Client: My target is a DUF5606 domain-containing protein from Chitinophagaceae, possibly just one domain of it: MVYSKLISITGLPGLFEMVGSKTDGAIVRSLEDKTTKFVSSRVHNFSHLESIEVYTVRENVNLVEVFQAMDKSKEKVPAENDAKAVKAYFEKVYADMDFDRVYASDMKKMVKWFNILKANAVELKLSEEETEENEG

My starting nanobody is: QVQLQESGGGLVQAGGSLRLSCAASGNVSSISRMGWYRQAPGKEREFVAGIKGGDTFYADSVKGRFTISRDNAKNTVYLQMNSLKPEDTAVYYCAAISRPFNNLYWGQGTQVTVSS

Predicted starting complex, target first:
Amino acid sequence: MVYSKLISITGLPGLFEMVGSKTDGAIVRSLEDKTTKFVSSRVHNFSHLESIEVYTVRENVNLVEVFQAMDKSKEKVPAENDAKAVKAYFEKVYADMDFDRVYASDMKKMVKWFNILKANAVELKLSEEETEENEG
Amino acid sequence: QVQLQESGGGLVQAGGSLRLSCAASGNVSSISRMGWYRQAPGKEREFVAGIKGGDTFYADSVKGRFTISRDNAKNTVYLQMNSLKPEDTAVYYCAAISRPFNNLYWGQGTQVTVSS
Repeated sequence: MVYSKLISITGLPGLFEMVGSKTDGAIVRSLEDKTTKFVSSRVHNFSHLESIEVYTVRENVNLVEVFQAMDKSKEKVPAENDAKAVKAYFEKVYADMDFDRVYASDMKKMVKWFNILKANAVELKLSEEETEENEG
Repeated sequence: QVQLQESGGGLVQAGGSLRLSCAASGNVSSISRMGWYRQAPGKEREFVAGIKGGDTFYADSVKGRFTISRDNAKNTVYLQMNSLKPEDTAVYYCAAISRPFNNLYWGQGTQVTVSS
């Protein structure tokens, strides 16, 4: 399962793999229960995970960099519903994060999504321009 | 945080028109999409119209009758509702979606009542 195919969908919990595109929506597969369904782009906002950036006190960073920092850290990932613990966690794990612009709801999603990504053994890597020749 | 305040609801006769407004405040620079939903008594909240960048989206039931527009200088979206029908009677909610995590914010709602 490839990070670049993963999306979040407004109003629907969890993460989805984009299976196919249509003019007015997408066919998606839930990472939670593996079910496939059509979701309308008129009703829902889709966000590709690899296009998401996180505010920092310097330049914004790609969300994958925050996930990579979480994966490397020895700090225990807190329960997503414990807002104080979640903020304290990111203050240790990604101190450059701009906590005035990254809200508790954003950090809760990062924890929730990180747990989903780890449960599905998703490689925390942006898509790169690799030639088909190297793959053989 | 984003706060949303709707206005412009009221009572109107079938065939009439209303214009709803939704003013956004707080972290308005984070907003990537705004829209309107409605909830009639005993029904689930349903999508009406949305605006994202220069693109607009409509539910089939309102297409051709309703127009969503945005005034970026005022951080306000509008819903022009023409040719109103009794079945358009509902509480209309403004919604905003914030970057980067698709967080969804709601206004308090404004009542629209269309009498036959």

How does it sit?

Consultant: The structures and binding effects I describe are computed predictions, not measurements. Numbering is sequential along each chain, with no antibody scheme.

In the binder's CDR3, F101 rests in a largely hydrophobic pocket around target L63, M110 and W113, while binder N102 and N103 form hydrogen bonds nearby and I97 lies against target T10 and N45. Binder R33, Y37, F47, K52, F57, Y58 and D60 hold the target loop from R42 to N45. In CDR1, N27 reaches target Y103.

Client: Each trial is compared with the parent sequence, the best design so far. What does F101M do in trial 1?

Consultant: It is predicted to bind more weakly. The phenylalanine touches target I52, L63, D106, K109, M110 and W113. Methionine may fill that space less fully, but the variant has no reliable pose to confirm this.

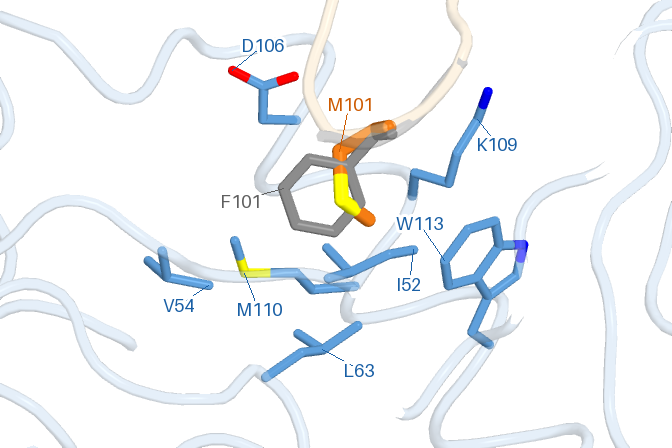
F101M beside target I52, L63, M110 and W113, with the old side chain gray, the new one orange and target residues blue. Each close-up shows one of several predicted models, with close polar atoms joined by dashes; a bond that most other predictions lack is treated as absent in the text.

Client: And I97Q in trial 2?

Consultant: Weaker binding is predicted. Isoleucine packs against target T10 and N45, and a polar amide probably suits that spot less well. The variant cannot be placed with confidence.

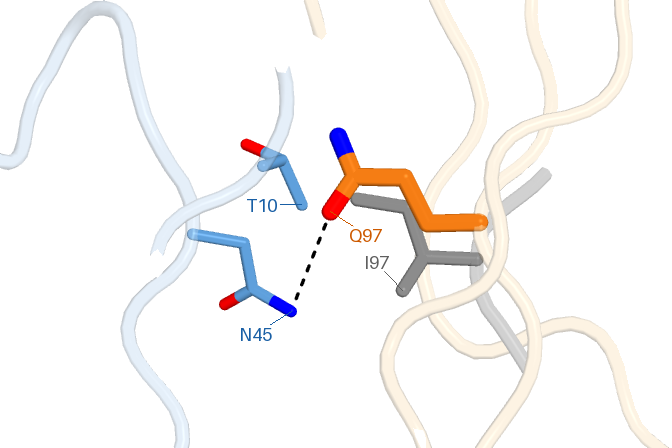
I97Q beside target T10 and N45.

Client: Trial 3 combines R33K, I97F and N102G. What happens?

Consultant: It is predicted to bind far more weakly, with no dependable pose. Glycine cannot make N102's side-chain hydrogen bonds to target S8, N45 and S47. Lysine may miss R33's bond to the target R42 backbone, and phenylalanine may crowd target T10. The blame cannot be divided.

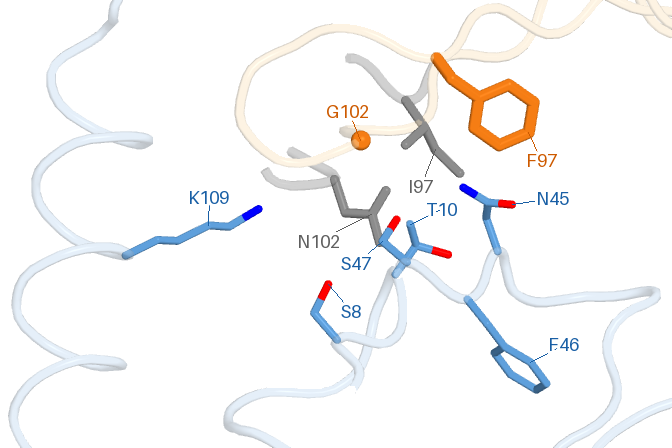
N102G and I97F with target S8, T10, N45 and S47.

Client: What about F57W, in CDR2, for trial 4?

Consultant: That variant is predicted to bind more weakly. F57 lies against target R42. The larger indole may fit awkwardly there, though its placement is uncertain.

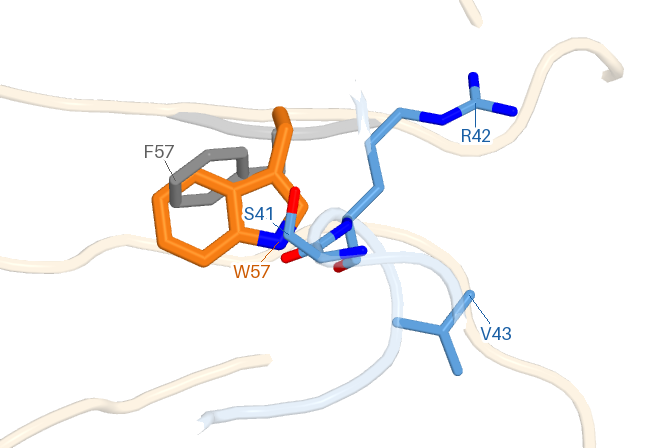
F57W, laid onto the parent's pose, near target S41, R42 and V43.

Client: How do F57Y, F101Q and N103E fare in trial 5?

Consultant: Predicted binding is much weaker, and the new contacts are unresolved. The ring beside target R42 gains a hydroxyl, the pocket receives a polar side chain, and an acid replaces the amide bonded to target S105, D106 and K109. Any of these could contribute.

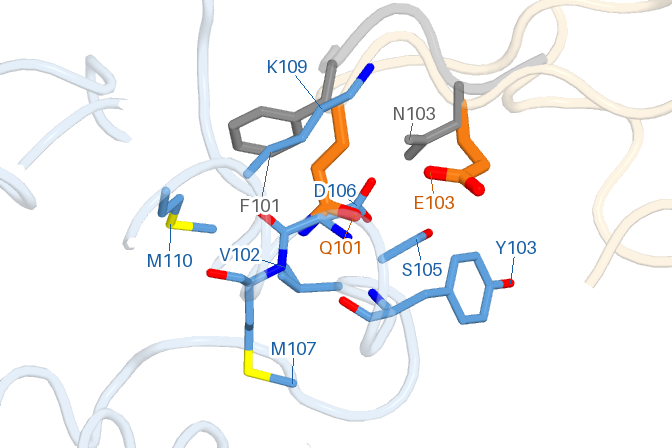
F101Q and N103E, laid onto the parent's pose, near target S105, D106, K109 and M110.

Client: Trial 6 is N102D alone.

Consultant: It is predicted to bind more tightly and becomes the parent sequence. Aspartate keeps the contacts with target T10, S47 and K109 but loses the hydrogen bonds to S8 and N45, so contacts alone don't explain the gain. Attraction to the positive target K109 is one possibility.

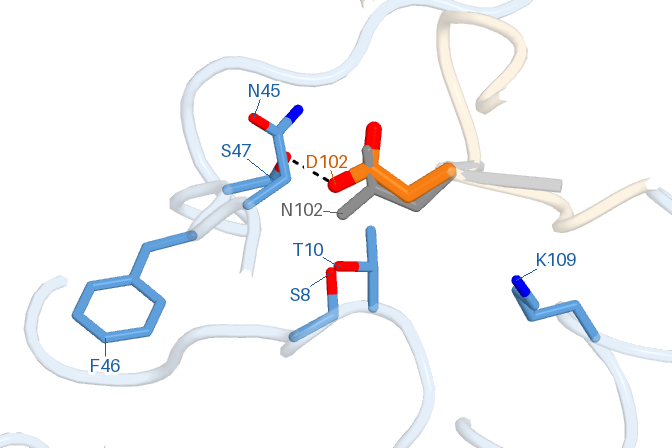
N102D among target S8, T10, N45, S47 and K109.

Client: What does I97V do in trial 7?

Consultant: Tighter binding is predicted, so V97 joins D102 in the parent sequence. Valine still touches target T10 but no longer N45. Perhaps a smaller nonpolar side chain lets the neighbouring residues settle better.

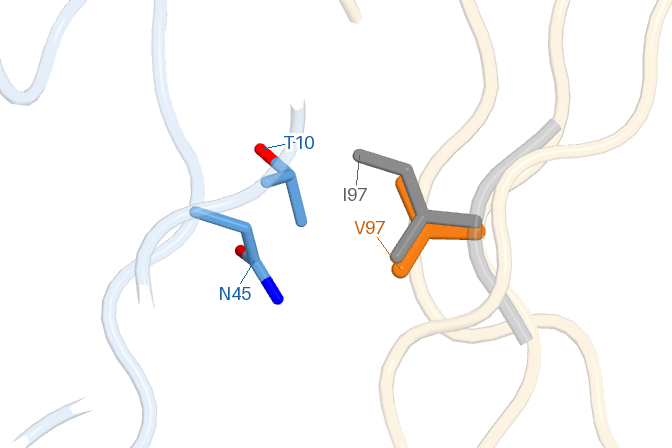
I97V beside target T10 and N45.

Client: And P100R, in CDR3, for trial 8?

Consultant: It is predicted to bind far more weakly, and no trustworthy pose emerges. Here proline only grazes target I52, E53 and Y55, so lost contacts explain little. Its rigidity may help shape the loop in this parent sequence.

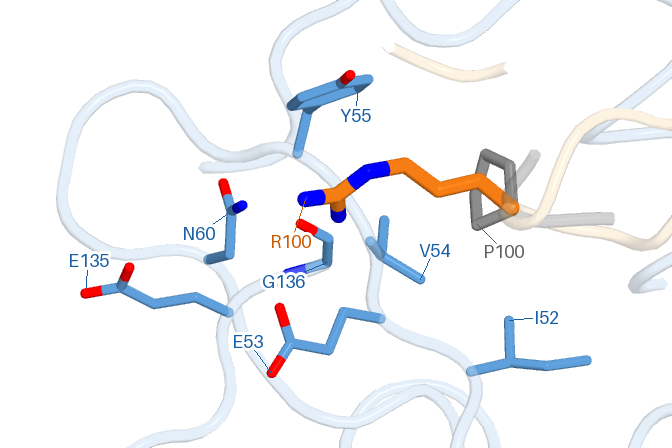
P100R near target I52, E53 and Y55.

Client: Trial 9 puts F101M into the current parent sequence. What follows?

Consultant: The prediction is weaker binding. Methionine keeps the packing with target L63, D106, K109, M110 and W113, and the backbone hydrogen bond to K109. It loses target I52, which may account for the drop.

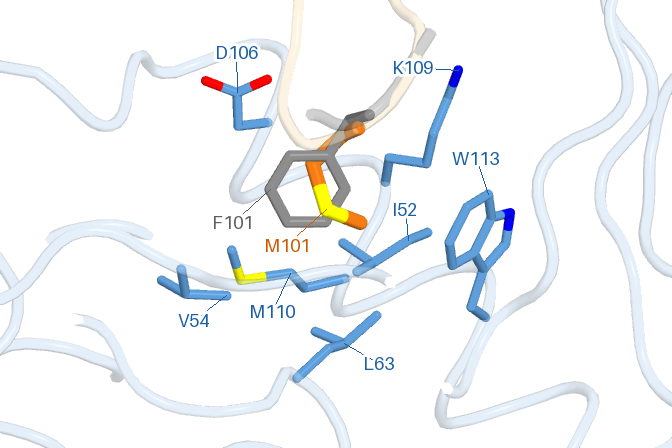
F101M among target I52, L63, K109, M110 and W113.

Client: What about F101M, D102N and L104Q together in trial 10?

Consultant: This variant is predicted to bind more tightly, and all three mutations enter the parent sequence. M101 again loses target I52, while N102 regains hydrogen bonds to target S8 and N45. Q104 packs against target T10, whereas leucine only brushed G11.

Elsewhere, binder R33 adds bonds to the target S41 and H44 backbones, binder V97 reaches target N45, and binder N103 loses its bond to target S105. L104Q is a tempting explanation, but no trial isolates it.

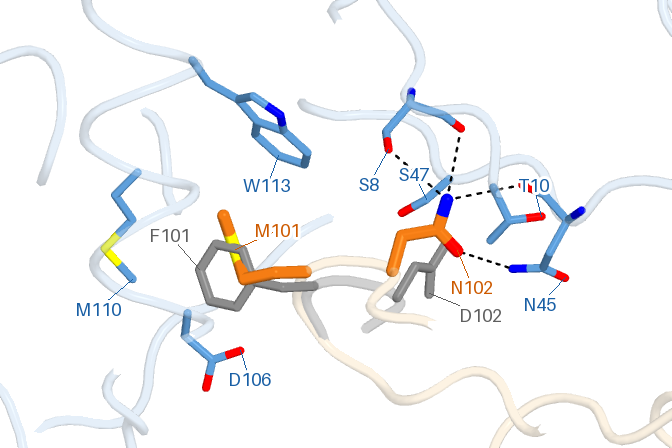
F101M and D102N with target S8, N45, S47, M110 and W113.

Client: How does F57M do in trial 11?

Consultant: It is predicted to bind much more weakly. A flat ring against target R42 gives way to a flexible chain, which may support that arginine less well in this setting. Where the methionine sits is unclear.

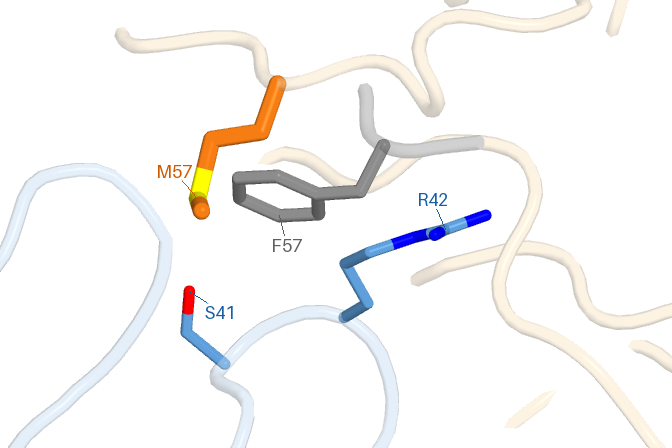
F57M beside target S41 and R42.

Client: Trial 12 is N103E by itself.

Consultant: Predicted binding weakens sharply, leaving no reliable pose. The asparagine hydrogen-bonds to target D106 and K109. Glutamate is longer, cannot donate a side-chain hydrogen bond, and is probably repelled by D106.

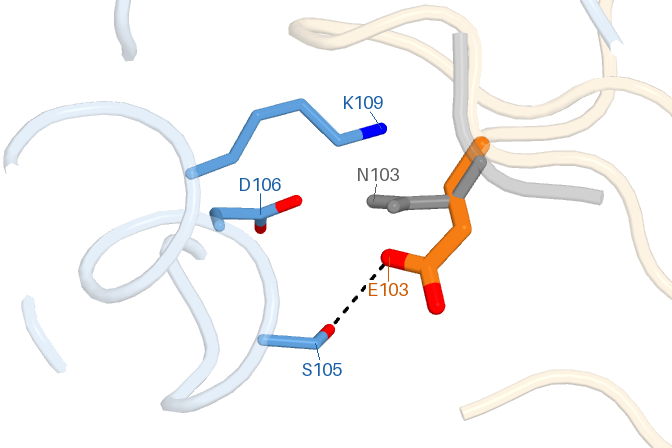
N103E near target S105, D106 and K109.

Client: And N102E in trial 13?

Consultant: It is predicted to bind far more weakly, with its contacts undetermined. N102 fits among target S8, N45 and S47. Since aspartate was favored in an earlier parent sequence, extra length is a likelier problem than charge.

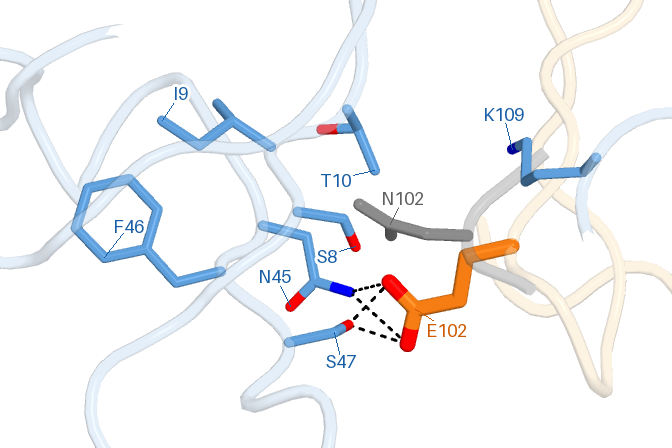
N102E among target S8, N45, S47 and K109.

Client: Trial 14 brings N27K, R99H and P100R. What is the result?

Consultant: Predicted binding is about the same, so the parent sequence stays. K27 trades a hydrogen bond with target Y103 for packing. H99 skims target S47, where arginine had no steady partner, and R100 lies against target Y55. P100R is tolerated here, but both its companions and the parent sequence differ from trial 8.

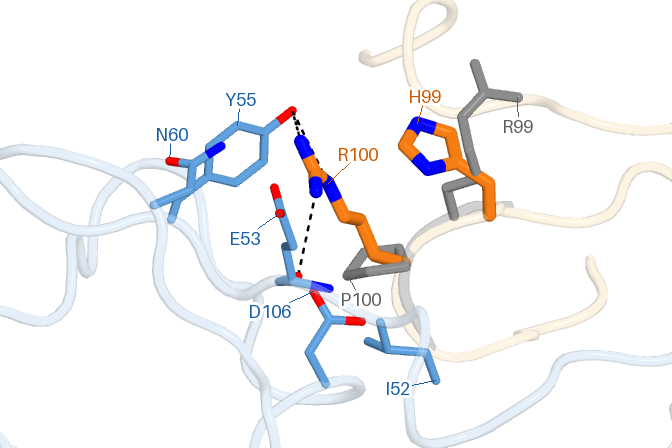
P100R and R99H near target I52, E53, Y55 and D106.

Client: What do R33N, F57W and N103Q do in trial 15?

Consultant: Much weaker binding is predicted, without a credible pose. Asparagine is probably too short to replace R33's bonds to the target backbone at S41, R42 and H44. However, F57W was unfavorable alone, and glutamine may misalign the bonds to target D106 and K109, so the cause is unsettled.

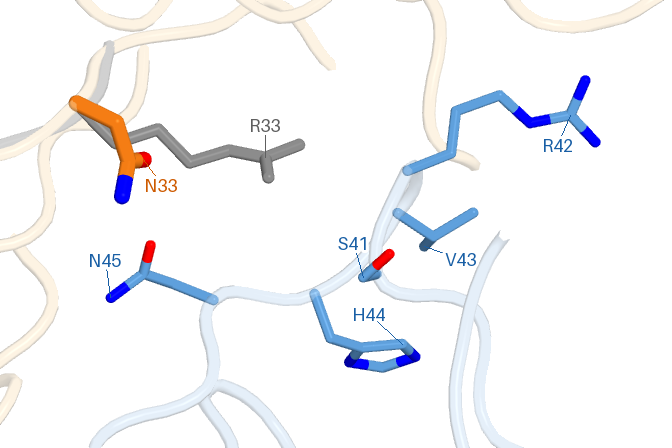
R33N, laid onto the parent's pose, along target S41 to N45.

Client: How about K52Q, in CDR2, for trial 16?

Consultant: The variant is predicted to bind far more weakly and cannot be positioned reliably. Binder K52 hydrogen-bonds to target N45. Glutamine can also form hydrogen bonds, so lysine's reach or charge may be what matters.

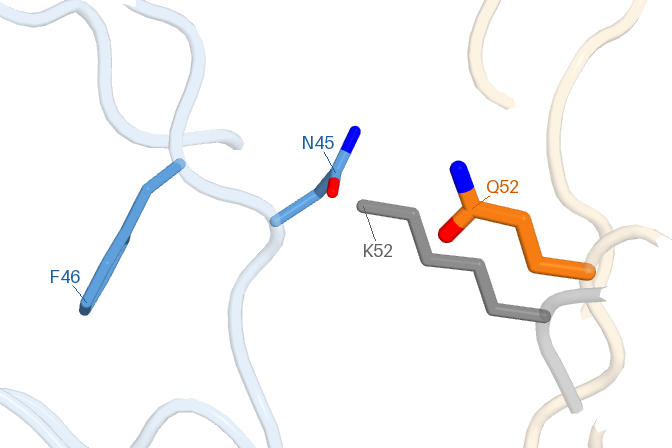
K52Q beside target N45 and F46.

Client: Trial 17 combines N27K, F57M and P100R.

Consultant: Predicted binding is essentially unchanged, and the parent sequence is kept. K27 packs against target Y103 instead of hydrogen-bonding, and M57 keeps the contact with target R42. Where proline made only glancing contacts, R100 packs against target Y55 and hydrogen-bonds to it and to the target R101 backbone. These gains may offset the cost of F57M seen in trial 11.

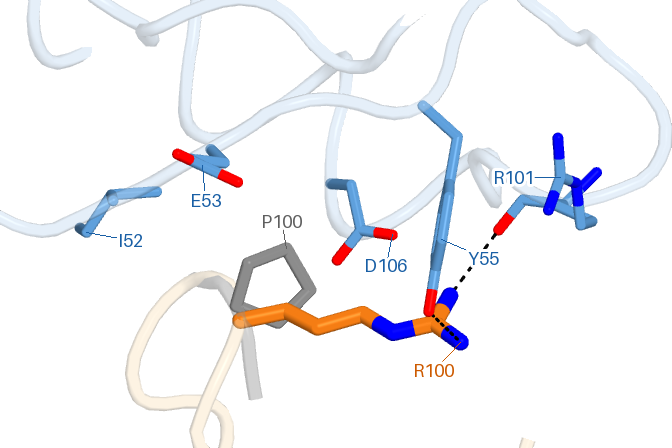
P100R with target I52, E53, Y55 and R101.

Client: And V97Q in trial 18?

Consultant: It is predicted to bind much more weakly, with no settled pose. Valine packs against target T10 and N45. As in trial 2, glutamine seems too polar or too long for this spot.

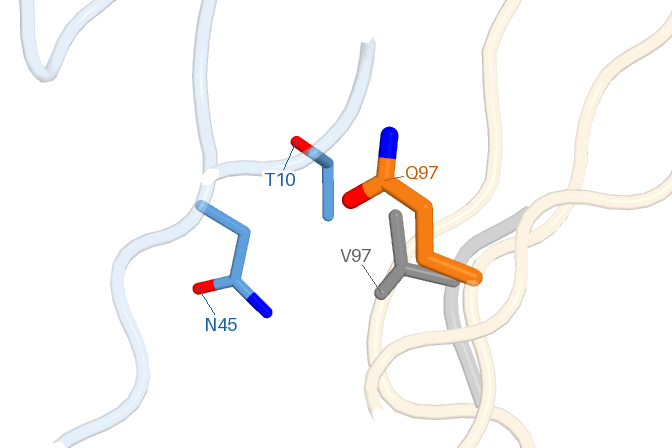
V97Q beside target T10 and N45.

Client: Which design comes out best overall?

Consultant: The one from trial 10, which differs from the start by I97V, F101M and L104Q: QVQLQESGGGLVQAGGSLRLSCAASGNVSSISRMGWYRQAPGKEREFVAGIKGGDTFYADSVKGRFTISRDNAKNTVYLQMNSLKPEDTAVYYCAAVSRPMNNQYWGQGTQVTVSS

It is predicted to bind far more tightly than the starting design, with moderate confidence in the modelled interface.

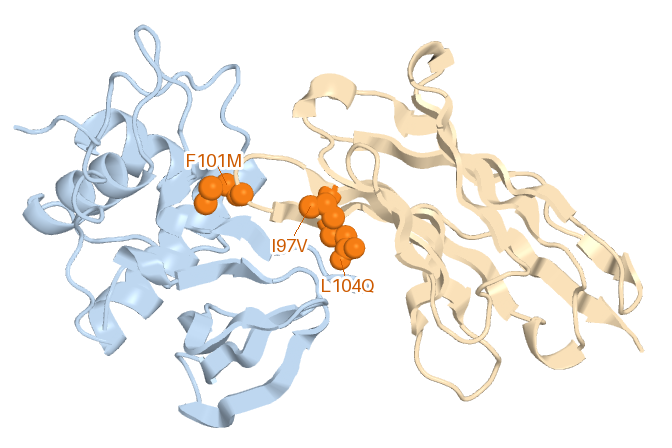
The final complex, with the target pale blue, the binder pale orange and the side chains changed from the start as orange spheres.

Client: So what does this target want from a binder?

Consultant: In CDR3, the predictions favor a small nonpolar residue at 97, against target T10 and N45, and a hydrophobic one at 101, in the pocket by target M110 and W113. Phenylalanine beats methionine as a single change; methionine comes out ahead only in combination with N102 and Q104. Short polar side chains suit the next positions: asparagine or aspartate at 102, and asparagine at 103.

Along the target loop from S41 to N45, they favor keeping the binder's long hydrogen-bond donors R33 and K52, with F57 against target R42. Binder Y37, F47, Y58 and D60 also hold this loop but are untested.

They disfavor glutamine at binder 52 or 97, glutamate at 102 or 103, and tryptophan at 57. F57M and P100R are costly alone and only break even in combinations, so each mutation needs judging in the sequence that carries it.